The target is a bacterial HAD family hydrolase.

Target sequence: MHKFQSRPKAVLFDMDGVIIDSMPYHFIAWFETLKPMGVKVNSFDVYSREGENWRKTIADLLKRSKLEYCKKEIDRILPEKQRLFKKYFKRFIFKGTLETLCCLKKKGYLLGLVTGTYADSIKSVLPGDMYKLFDCIVSGDSTKHGKPHPEPYLTAAKKLNLKPKECAVVENSPLGTQSAKRAGMFCVAITSSLPVEYLKRADIIIDDIIELQKLFCGRH

Starting binder sequence: MDDEEELKALKKLAERFGDIIEDLLQQYLKAKKSGADPSEARFYEKQFRTLKRWYREILKEEEKE

Predicted starting complex, target first:
């Protein structure tokens, strides 16, 4: 049994790897985009950096590969990656997600969605009945800094008129977990994408999104 | 499924998806043999299971065509 110092008023969700099992398609899209450029990327590179600003990720991968490209060539990377992601994407919602979100809403929690995905893409990957459950959405293009910077989660708290200590975060990544903790929030990490060893900064680690019902909807 | 059967499944997937599958397979085998960081092997094992599900969905899509 966990203890909240004060019960949260909102639950802020990452999208990729928490609601949507989309990380394989992000990896495939990045791998195929970067291969003709001579940049090797493996699944761990993509999964461990989830939530980070893409330009920072690319800059680090280019430096690691000792490759240089001009701004015009770098600017073409994300559009190509997005094209390939859309080409391969099959929507897989983690089992029990809609039920869990509905349970939290019935219990009076405000729900926030906080994602590195750009606003124009969120509706294409998130089912409309889940989209409607979120009281605020923070997209990747609506913040200056990506994870692990606390800005994405702090922005969500501000949109909900809540203090950070009144928010709990559900994440699947080390950078997202770090972002939540830097924001001063309680963090629940899900092992959907990475094993426990990479999620140790979280306050609680769970294996399945359905477990949030016991955590937030059960008795204290 | 034992390790050898999972390896056969990964190799069949590599025939269909080329460099992506082969790279993931080689990383899994390397992590399995090294044993230096058990979390790395667990990560690639989970990736194998996810890829099997993804492959089945791609196969279904191709059959509808």
């Amino acid at each position: 049994m966990h203890k909240f110092q004060s019960r949260p008023k909102a639950v802020l969700f990452d999208m990729d790897g928490v609601i949507i099992d989309s990380m394989p398609y992000h990896f495939i899209a990045w791998f195929e985009t970067l291969k003709p450029m001579g940049v090797k990327v493996n699944s761990f590179d993509v999964y461990s950096r989830e939530g980070e600003n893409w330009r920072k990720t690319i800059a680090d991968l280019l430096k690691r590969s000792k490759l240089e490209y001009c701004k015009k060539e770098i600017d073409r990377i994300l559009p190509e990656k997005q094209r390939l992601f859309k080409k391969y994407f099959k929507r897989f919602i983690f089992k029990g997600t809609l039920e869990t979100l509905c349970c939290l809403k019935k219990k009076g929690y405000l729900l926030g969605l906080v994602t590195g995905t750009y606003a124009d893409s969120i509706k294409s990957v998130l089912p409309g009945d889940m989209y409607k459950l979120f009281d605020c959405i923070v997209s990747g293009d609506s913040t200056k800094h990506g994870k692990p910077h606390p800005e994405p989660y702090l922005t969500a708290a501000k949109k909900l008129n809540l203090k950070p200590k009144e928010c709990a975060v559900v994440e699947n990544s080390p950078l997202g977990t770090q972002s939540a903790k830097r924001a001063g929030m309680f963090c629940v990490a899900i092992t959907s994408s990475l094993p426990v060893e990479y999620l140790k900064r979280a306050d609680i680690i769970i294996d399945d999104i359905i477990e949030l019902q016991k955590l937030f909807c059960g008795r204290h | 499924m034992d390790d050898e059967e999972e390896l056969k499944a990964l190799k069949k997937l590599a025939e269909r998806f080329g460099d992506i599958i082969e790279d993931l397979l080689q990383q899994y085998l390397k992590a399995k043999k090294s044993g230096a960081d058990p979390s790395e092997a667990r990560f690639y094992e989970k990736q194998f299971r996810t890829l099997k599900r993804w492959y089945r969905e791609i196969l279904k899509e191709e059959e509808k065509e």

All structures and changes in binding described here are computed predictions, and none has been measured.

The first trial puts Glu57Phe into helix 3 of the starting binder, which serves as the baseline. That design has no reliable placement on the target, so Glu57 has no known partners. The variant's predicted binding parallels the baseline. Trading a charge for an aromatic ring leaves the placement just as uncertain.

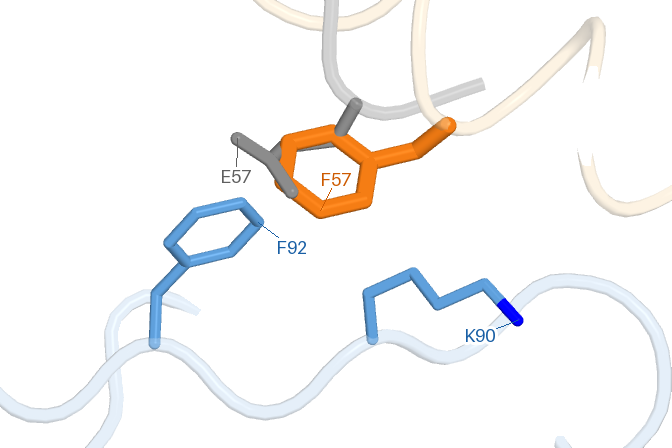
Glu57Phe beside target Lys90 and Phe92, with the old side chain gray, the new one orange and target residues blue. These views use one predicted model apiece and draw its polar contacts as dashes; the text counts only contacts that most of the models share.

Trial 2 makes Arg16Lys in helix 1, where the arginine's contacts are likewise unknown. The variant is predicted to behave as a binder equivalent to the baseline. Lys16 keeps the positive charge and finds no consistent partner on the target.

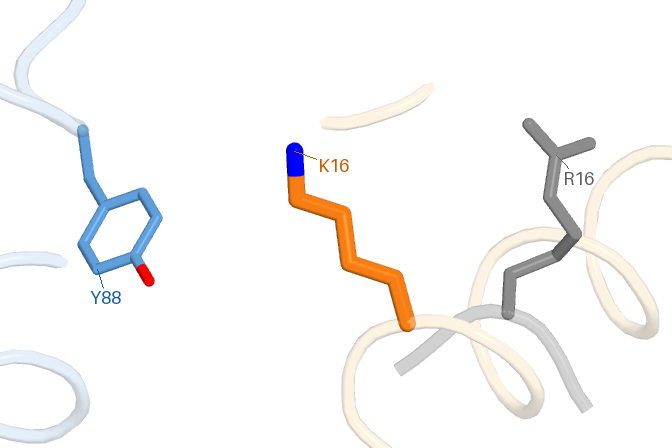
Arg16Lys with target Tyr88.

Trial 3 combines Asp23Leu/Phe43Pro, in helices 2 and 3, with no contacts established for either original residue. Swapped into the baseline, the pair impairs predicted binding, and the pose remains unresolved. Proline lacks the backbone NH that a helix needs and may distort helix 3, but its effect cannot be separated from the loss of the aspartate.

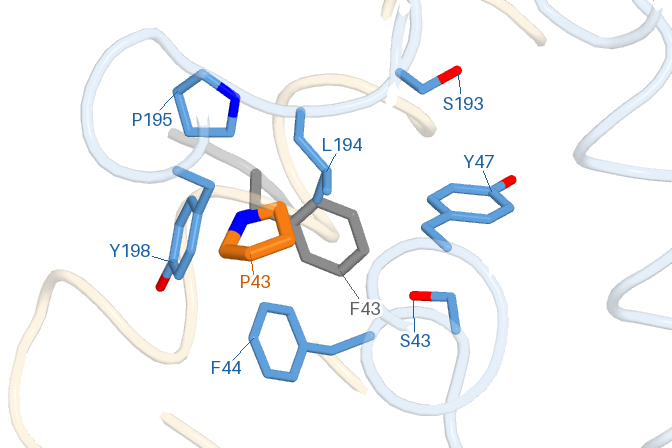
Phe43Pro with target Ser43, Phe44, Tyr47, Leu194 and Pro195.

Trial 4 tests Lys46Tyr in helix 3, replacing a lysine whose partners are undefined. With tyrosine in place, predicted binding stays level. The model still cannot place the binder with any assurance.

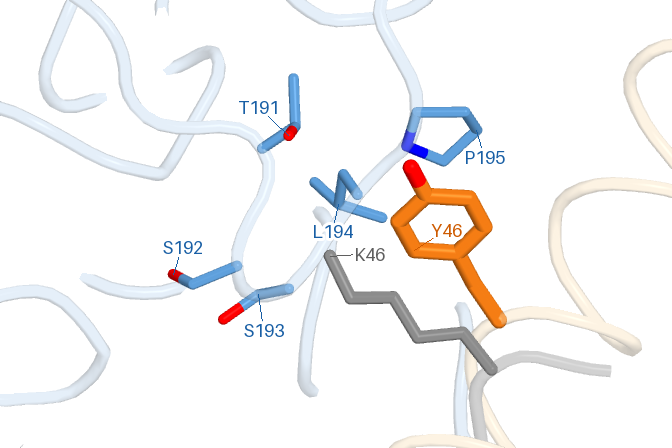
Lys46Tyr beside the target loop from Thr191 to Pro195.

Trial 5 introduces Asp19Asn/Gln47Glu, in helices 2 and 3, again without known starting contacts. The variant underperforms the baseline in predicted binding. The pair in effect moves a negative charge from one helix to the other, but no dependable pose shows which mutation matters.

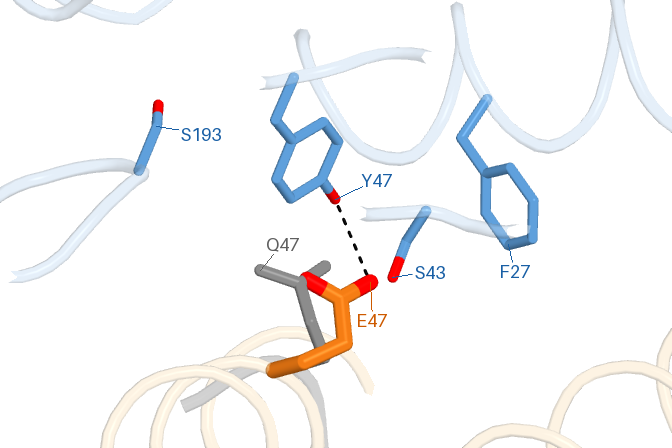
Gln47Glu with target Phe27, Ser43, Tyr47 and Ser193.

Trial 6 returns to the binder's unplaced Lys46 with Lys46Thr. This variant is expected to bind about as well as the baseline. The short, polar threonine makes no lasting contact with the target.

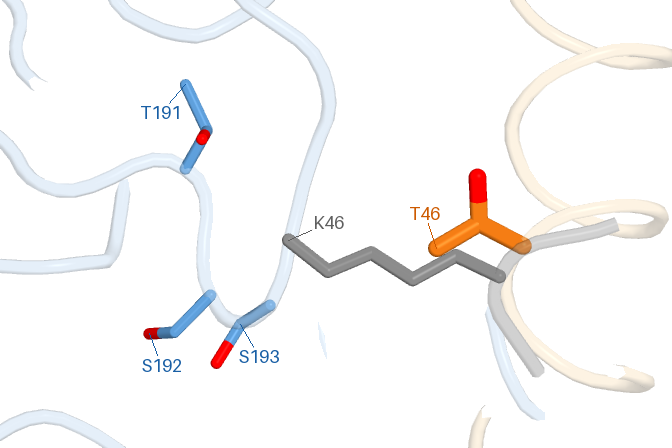
Lys46Thr with target Thr191, Ser192 and Ser193.

Trial 7 makes Glu57Ile, another substitution of the helix 3 glutamate with undetermined contacts. The mutation does not appreciably alter predicted binding. Like phenylalanine, isoleucine leaves the pose in doubt, suggesting that a hydrophobic side chain here is not enough to anchor the binder.

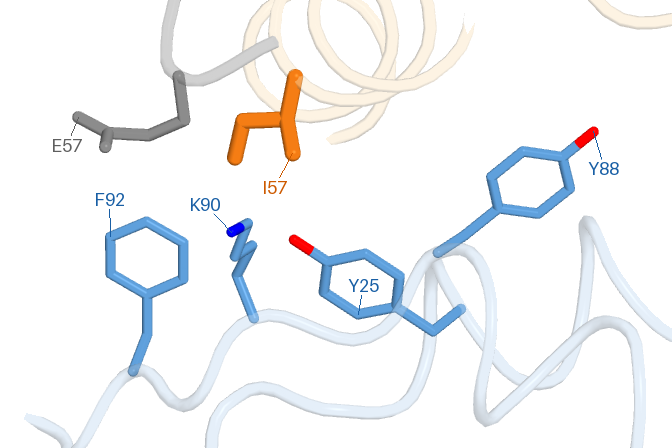
Glu57Ile with target Tyr25, Tyr88, Lys90 and Phe92.

Trial 8 shortens the binder's Ile20, a helix 2 residue with no assigned partners, through Ile20Val. Computed binding holds steady. Val20 rests against target Phe27, Ile28 and Phe31, a hydrophobic helical surface that suits an aliphatic side chain. The contact is informative, but the mutation is not kept.

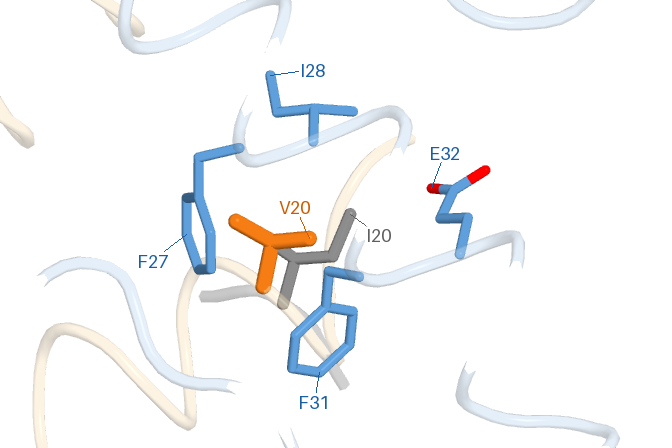
Ile20Val with target Phe27, Ile28, Phe31 and Glu32.

Trial 9 applies Asp37Phe/Glu40Val to the loop before helix 3 and the start of that helix, where neither acid has identifiable contacts. The variant's predicted binding matches the baseline. Two hydrophobic side chains replace two charges without settling how the binder docks.

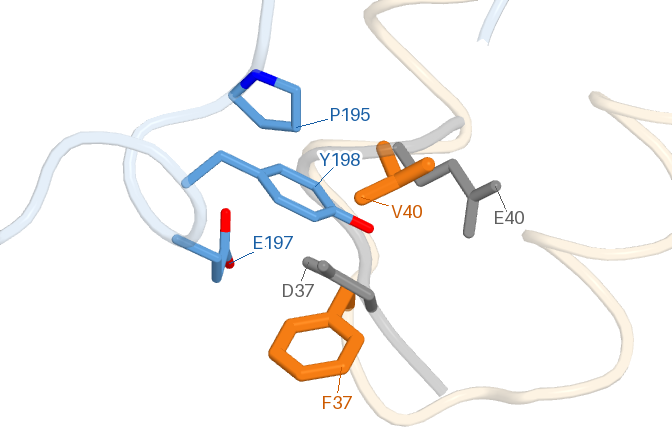
Asp37Phe/Glu40Val with target Pro195, Glu197 and Tyr198, the old binder laid onto the new pose.

Trial 10 pairs Gln47Lys/Thr50Ile on neighboring turns of helix 3, with the original contacts unknown. The variant is modelled as a compromised binder, and its placement is unclear. Both trials that put a charge at binder position 47 lose ground. That hints at a preference for neutral glutamine, although each includes a second mutation.

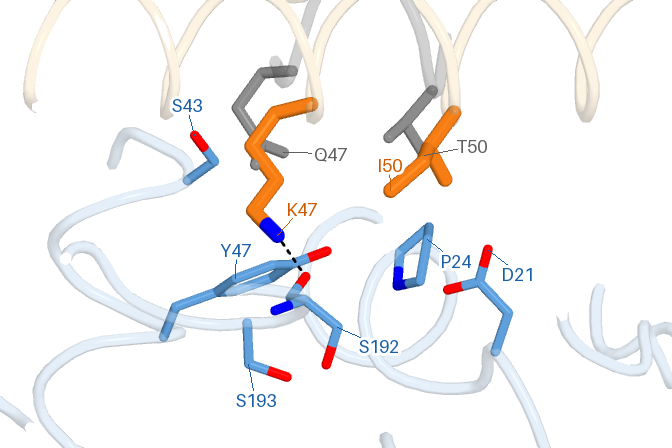
Gln47Lys/Thr50Ile with target Asp21, Pro24, Ser43, Tyr47 and Ser193.

Trial 11 makes Ser39Arg/Lys46Leu, both at helix 3 positions without established partners. Swapped into the baseline, the pair leaves predicted binding essentially unchanged. Arg39 only grazes target Tyr198, while Leu46 lies against target Ser193, Leu194 and Pro195. That loop apparently accommodates a hydrophobic neighbor, but the combination brings no net benefit.

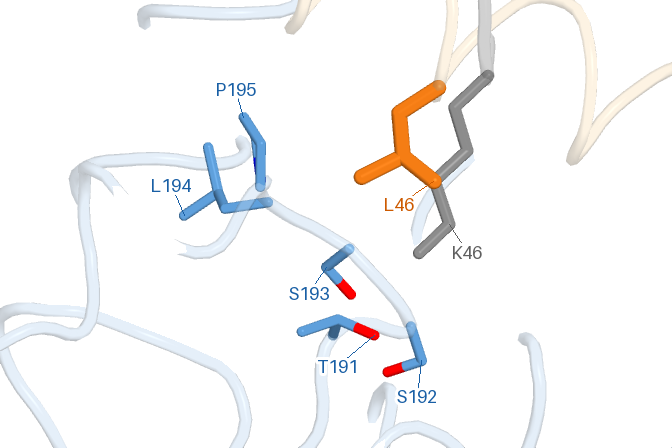
Lys46Leu beside the target loop from Thr191 to Pro195.

Trial 12 changes both ends of helix 3 with Ser39Leu/Glu57Lys, again from undefined contacts. With these in place, predicted binding stays level. Neither new side chain can be located reliably on the target, and the starting design remains the baseline.

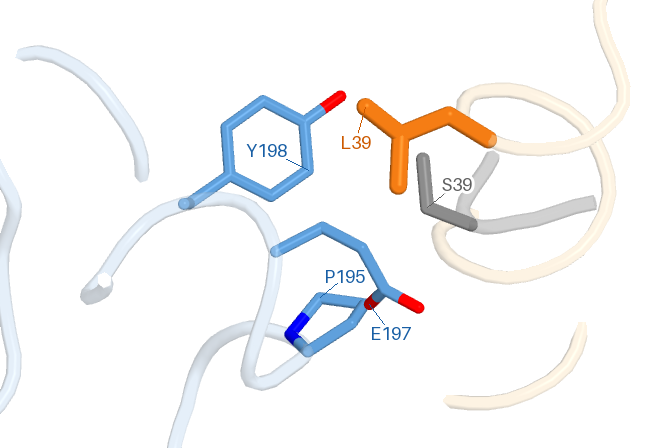
Ser39Leu with target Pro195, Glu197 and Tyr198.

Trial 13 tests Ser39Ala alone, removing the hydroxyl from a serine with no known partners. The variant outperforms the baseline in predicted binding and becomes the new baseline. The binder now has a defined pose, with Ala39 nestled against target Pro195 and Glu197. Alanine favors helix formation, and its methyl group probably allows a close approach to the proline ring. Arginine and leucine gave no such gain, which fits a preference for a small side chain, though neither was tested alone.

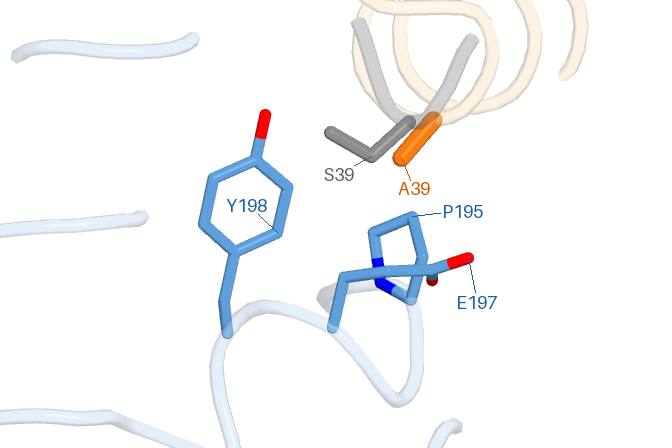
Ser39Ala with target Pro195, Glu197 and Tyr198.

Trial 14 makes Phe43His in helix 3, where the phenylalanine sits among target Ser43, Phe44, Tyr47, Leu194 and Pro195. The variant is predicted to be a weaker binder and is dropped. His43 keeps most of that packing and hydrogen bonds to target Ser43 and the backbone of Ser193, but loses Pro195. Binder Tyr44 also loses its hydrogen bond to the backbone of target Phe44, and binder Gln47 its bond to target Ser43. In this pose, the new bonds may not repay the cost of burying a more polar ring that fills the site less completely.

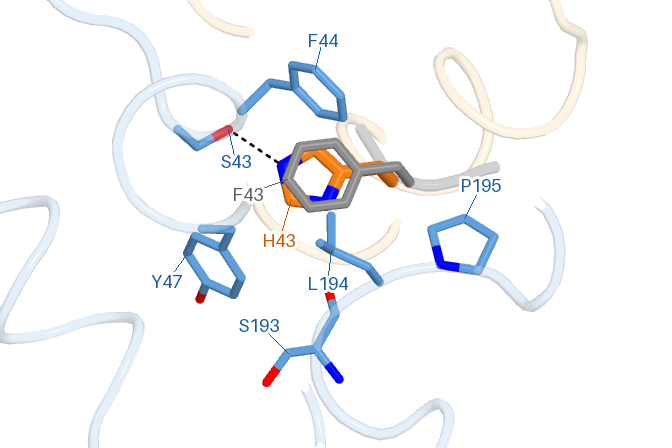
Phe43His with target Ser43, Phe44, Tyr47, Ser193, Leu194 and Pro195.

Trial 15 introduces Trp54Leu farther along helix 3, where the tryptophan leans on target Tyr25 and Ile28. The mutation makes no clear difference to predicted binding and is not retained. Leu54 contacts target Pro24 and Tyr25 instead, and binder Phe17 leaves target Tyr88. The large indole therefore seems dispensable. The same hydrogen bonds from binder Tyr44 and Gln47 disappear here too, so their loss alone is unlikely to explain the previous result.

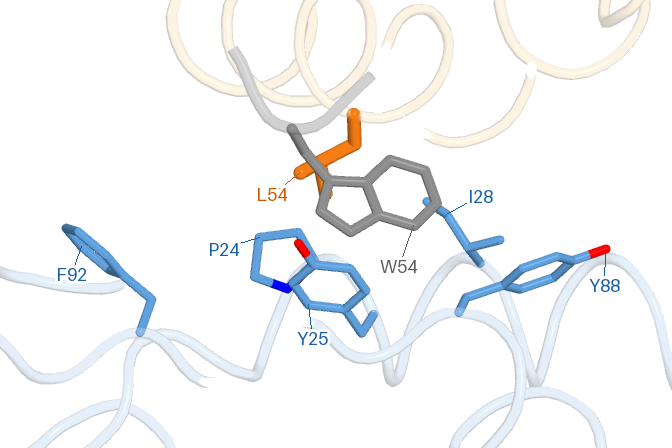
Trp54Leu with target Pro24, Tyr25, Ile28, Tyr88 and Phe92.

Trial 16 makes Glu40Leu near the start of helix 3, where the glutamate just brushes target Tyr198. With leucine in place, predicted binding rises, and the mutation joins Ala39 in the baseline. Leu40 packs against target Phe44 and its backbone hydrogen bonds to Tyr198, while binder Phe17 loses touch with target Ile28. Leucine probably covers the aromatic surface better than a carboxylate can. Valine gave no gain in trial 9, but it is shorter, came with Asp37Phe and lacked the support of Ala39.

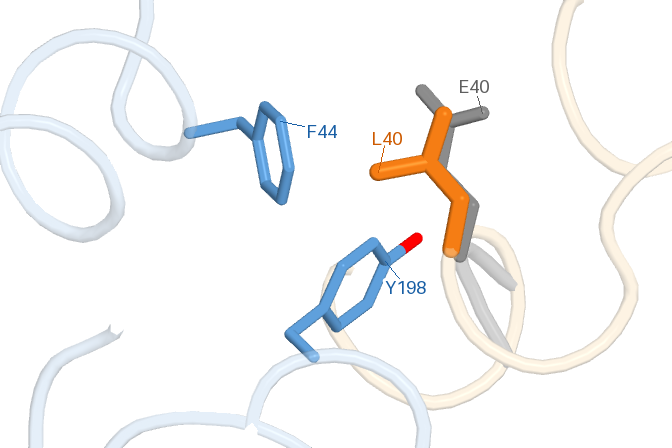
Glu40Leu with target Phe44 and Tyr198.

Trial 17 combines Phe43His/Trp54His. Beforehand, binder Phe43 contacts target Ser43, Phe44, Tyr47, Leu194 and Pro195, and binder Trp54 contacts target Tyr25 and Ile28. The variant far outperforms the baseline in predicted binding, and both histidines are carried forward.

This time His43 retains all of the phenylalanine's packing partners, including Pro195, and hydrogen bonds to target Ser43 and the backbone of Phe44. His54 hydrogen bonds to target Asp21 and Tyr25 and packs against both, as well as Phe92. Elsewhere, binder Phe17 regains target Ile28, Leu24 reaches target Phe27, and Tyr44 packs against target Asn42 while giving up its bond to the Phe44 backbone. Binder Asp19 loses its packing with target Lys35, and binder Arg16 moves away from the like charge of target Lys87.

A compact ring that can hydrogen bond plausibly suits the partly polar site around Asp21 better than tryptophan or leucine, and may let the whole helix seat differently. Still, Trp54His is never tested alone, and Leu40 has arrived since the first Phe43His trial, so the gain belongs to the pair in this background.

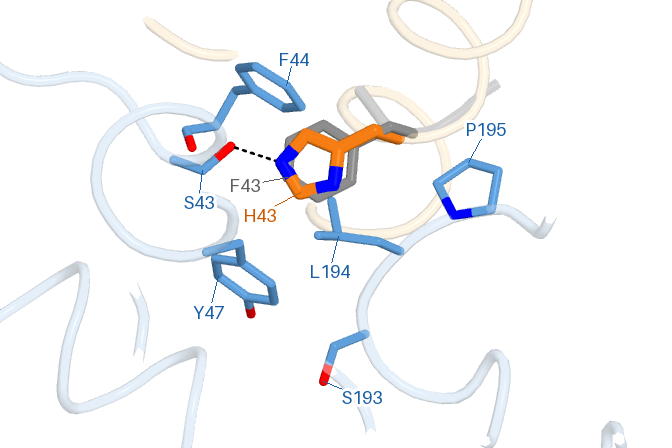
Phe43His with target Ser43, Phe44, Tyr47, Ser193, Leu194 and Pro195.

Trial 18 makes Ile20Leu/Gln27Asn in helix 2. Binder Ile20 lies on target Phe27, Ile28 and Phe31, and binder Gln27 on target Asn42. The variant is predicted to be an improved binder, and both mutations are kept. Leu20 holds the same partners, the shorter Asn27 only skims Asn42, and binder Asp19 recovers its packing with target Lys35. Leucine may fit the hydrophobic patch or support the helix better than the beta-branched isoleucine and valine, but the contacts change too little to explain the gain or assign it to one mutation.

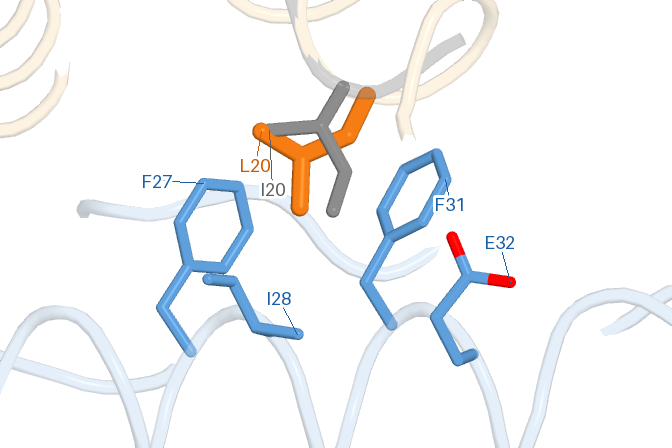
Ile20Leu with target Phe27, Ile28, Phe31 and Glu32.

The best design overall carries Ile20Leu/Gln27Asn/Ser39Ala/Glu40Leu/Phe43His/Trp54His. It is predicted to bind far better than the starting design, with a confidently modelled interface.

Final binder sequence: MDDEEELKALKKLAERFGDLIEDLLQNYLKAKKSGADPALARHYEKQFRTLKRHYREILKEEEKE

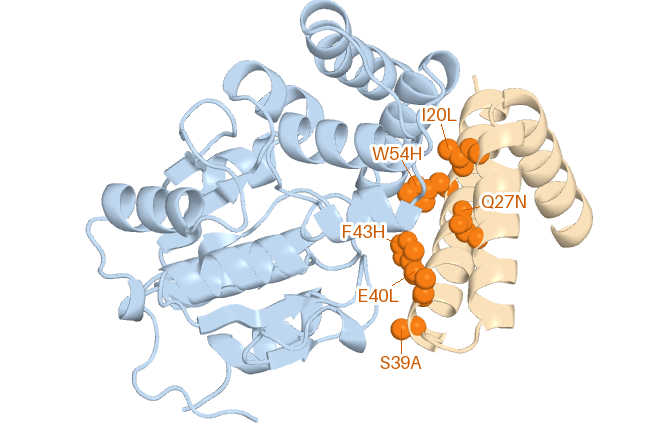
The final complex, with the target pale blue, the binder pale orange and the side chains that differ from the start as orange spheres.

The predictions favor a binder whose helix 3 begins with a small residue at position 39, against target Pro195 and Glu197, and an aliphatic one at position 40, against target Phe44. Alanine and leucine are the only mutations that help on their own. Farther along, the favored combination is histidine at both 43 and 54, with rings that pack and hydrogen bond, the first around target Ser43 and Phe44 and the second around Asp21 and Tyr25. On the other side of the interface, binder Phe17, Leu20 and Leu24 supply hydrophobic cover for the target helix bearing Phe27, Ile28 and Phe31.

Polar contacts surround this core in the final model, though their individual value is not established. Binder Asp19, Arg42 and Arg53 form salt bridges with target Lys35, Glu197 and Asp21, respectively. Binder Asp37, Tyr44 and Gln47 hydrogen bond to target Tyr198, Asn42 and Tyr47, and binder Lys46 to the backbone of Thr191 and Ser192.

The predictions argue against introducing His43 in isolation and, more tentatively, against proline at 43, a charge at 47 or bulk at 39. Added hydrophobicity at 46 or 57 brings no predicted gain in the starting design. What this target appears to reward is a close fit, with nonpolar side chains on its aromatic patches and hydrogen-bonding rings where those patches meet polar groups.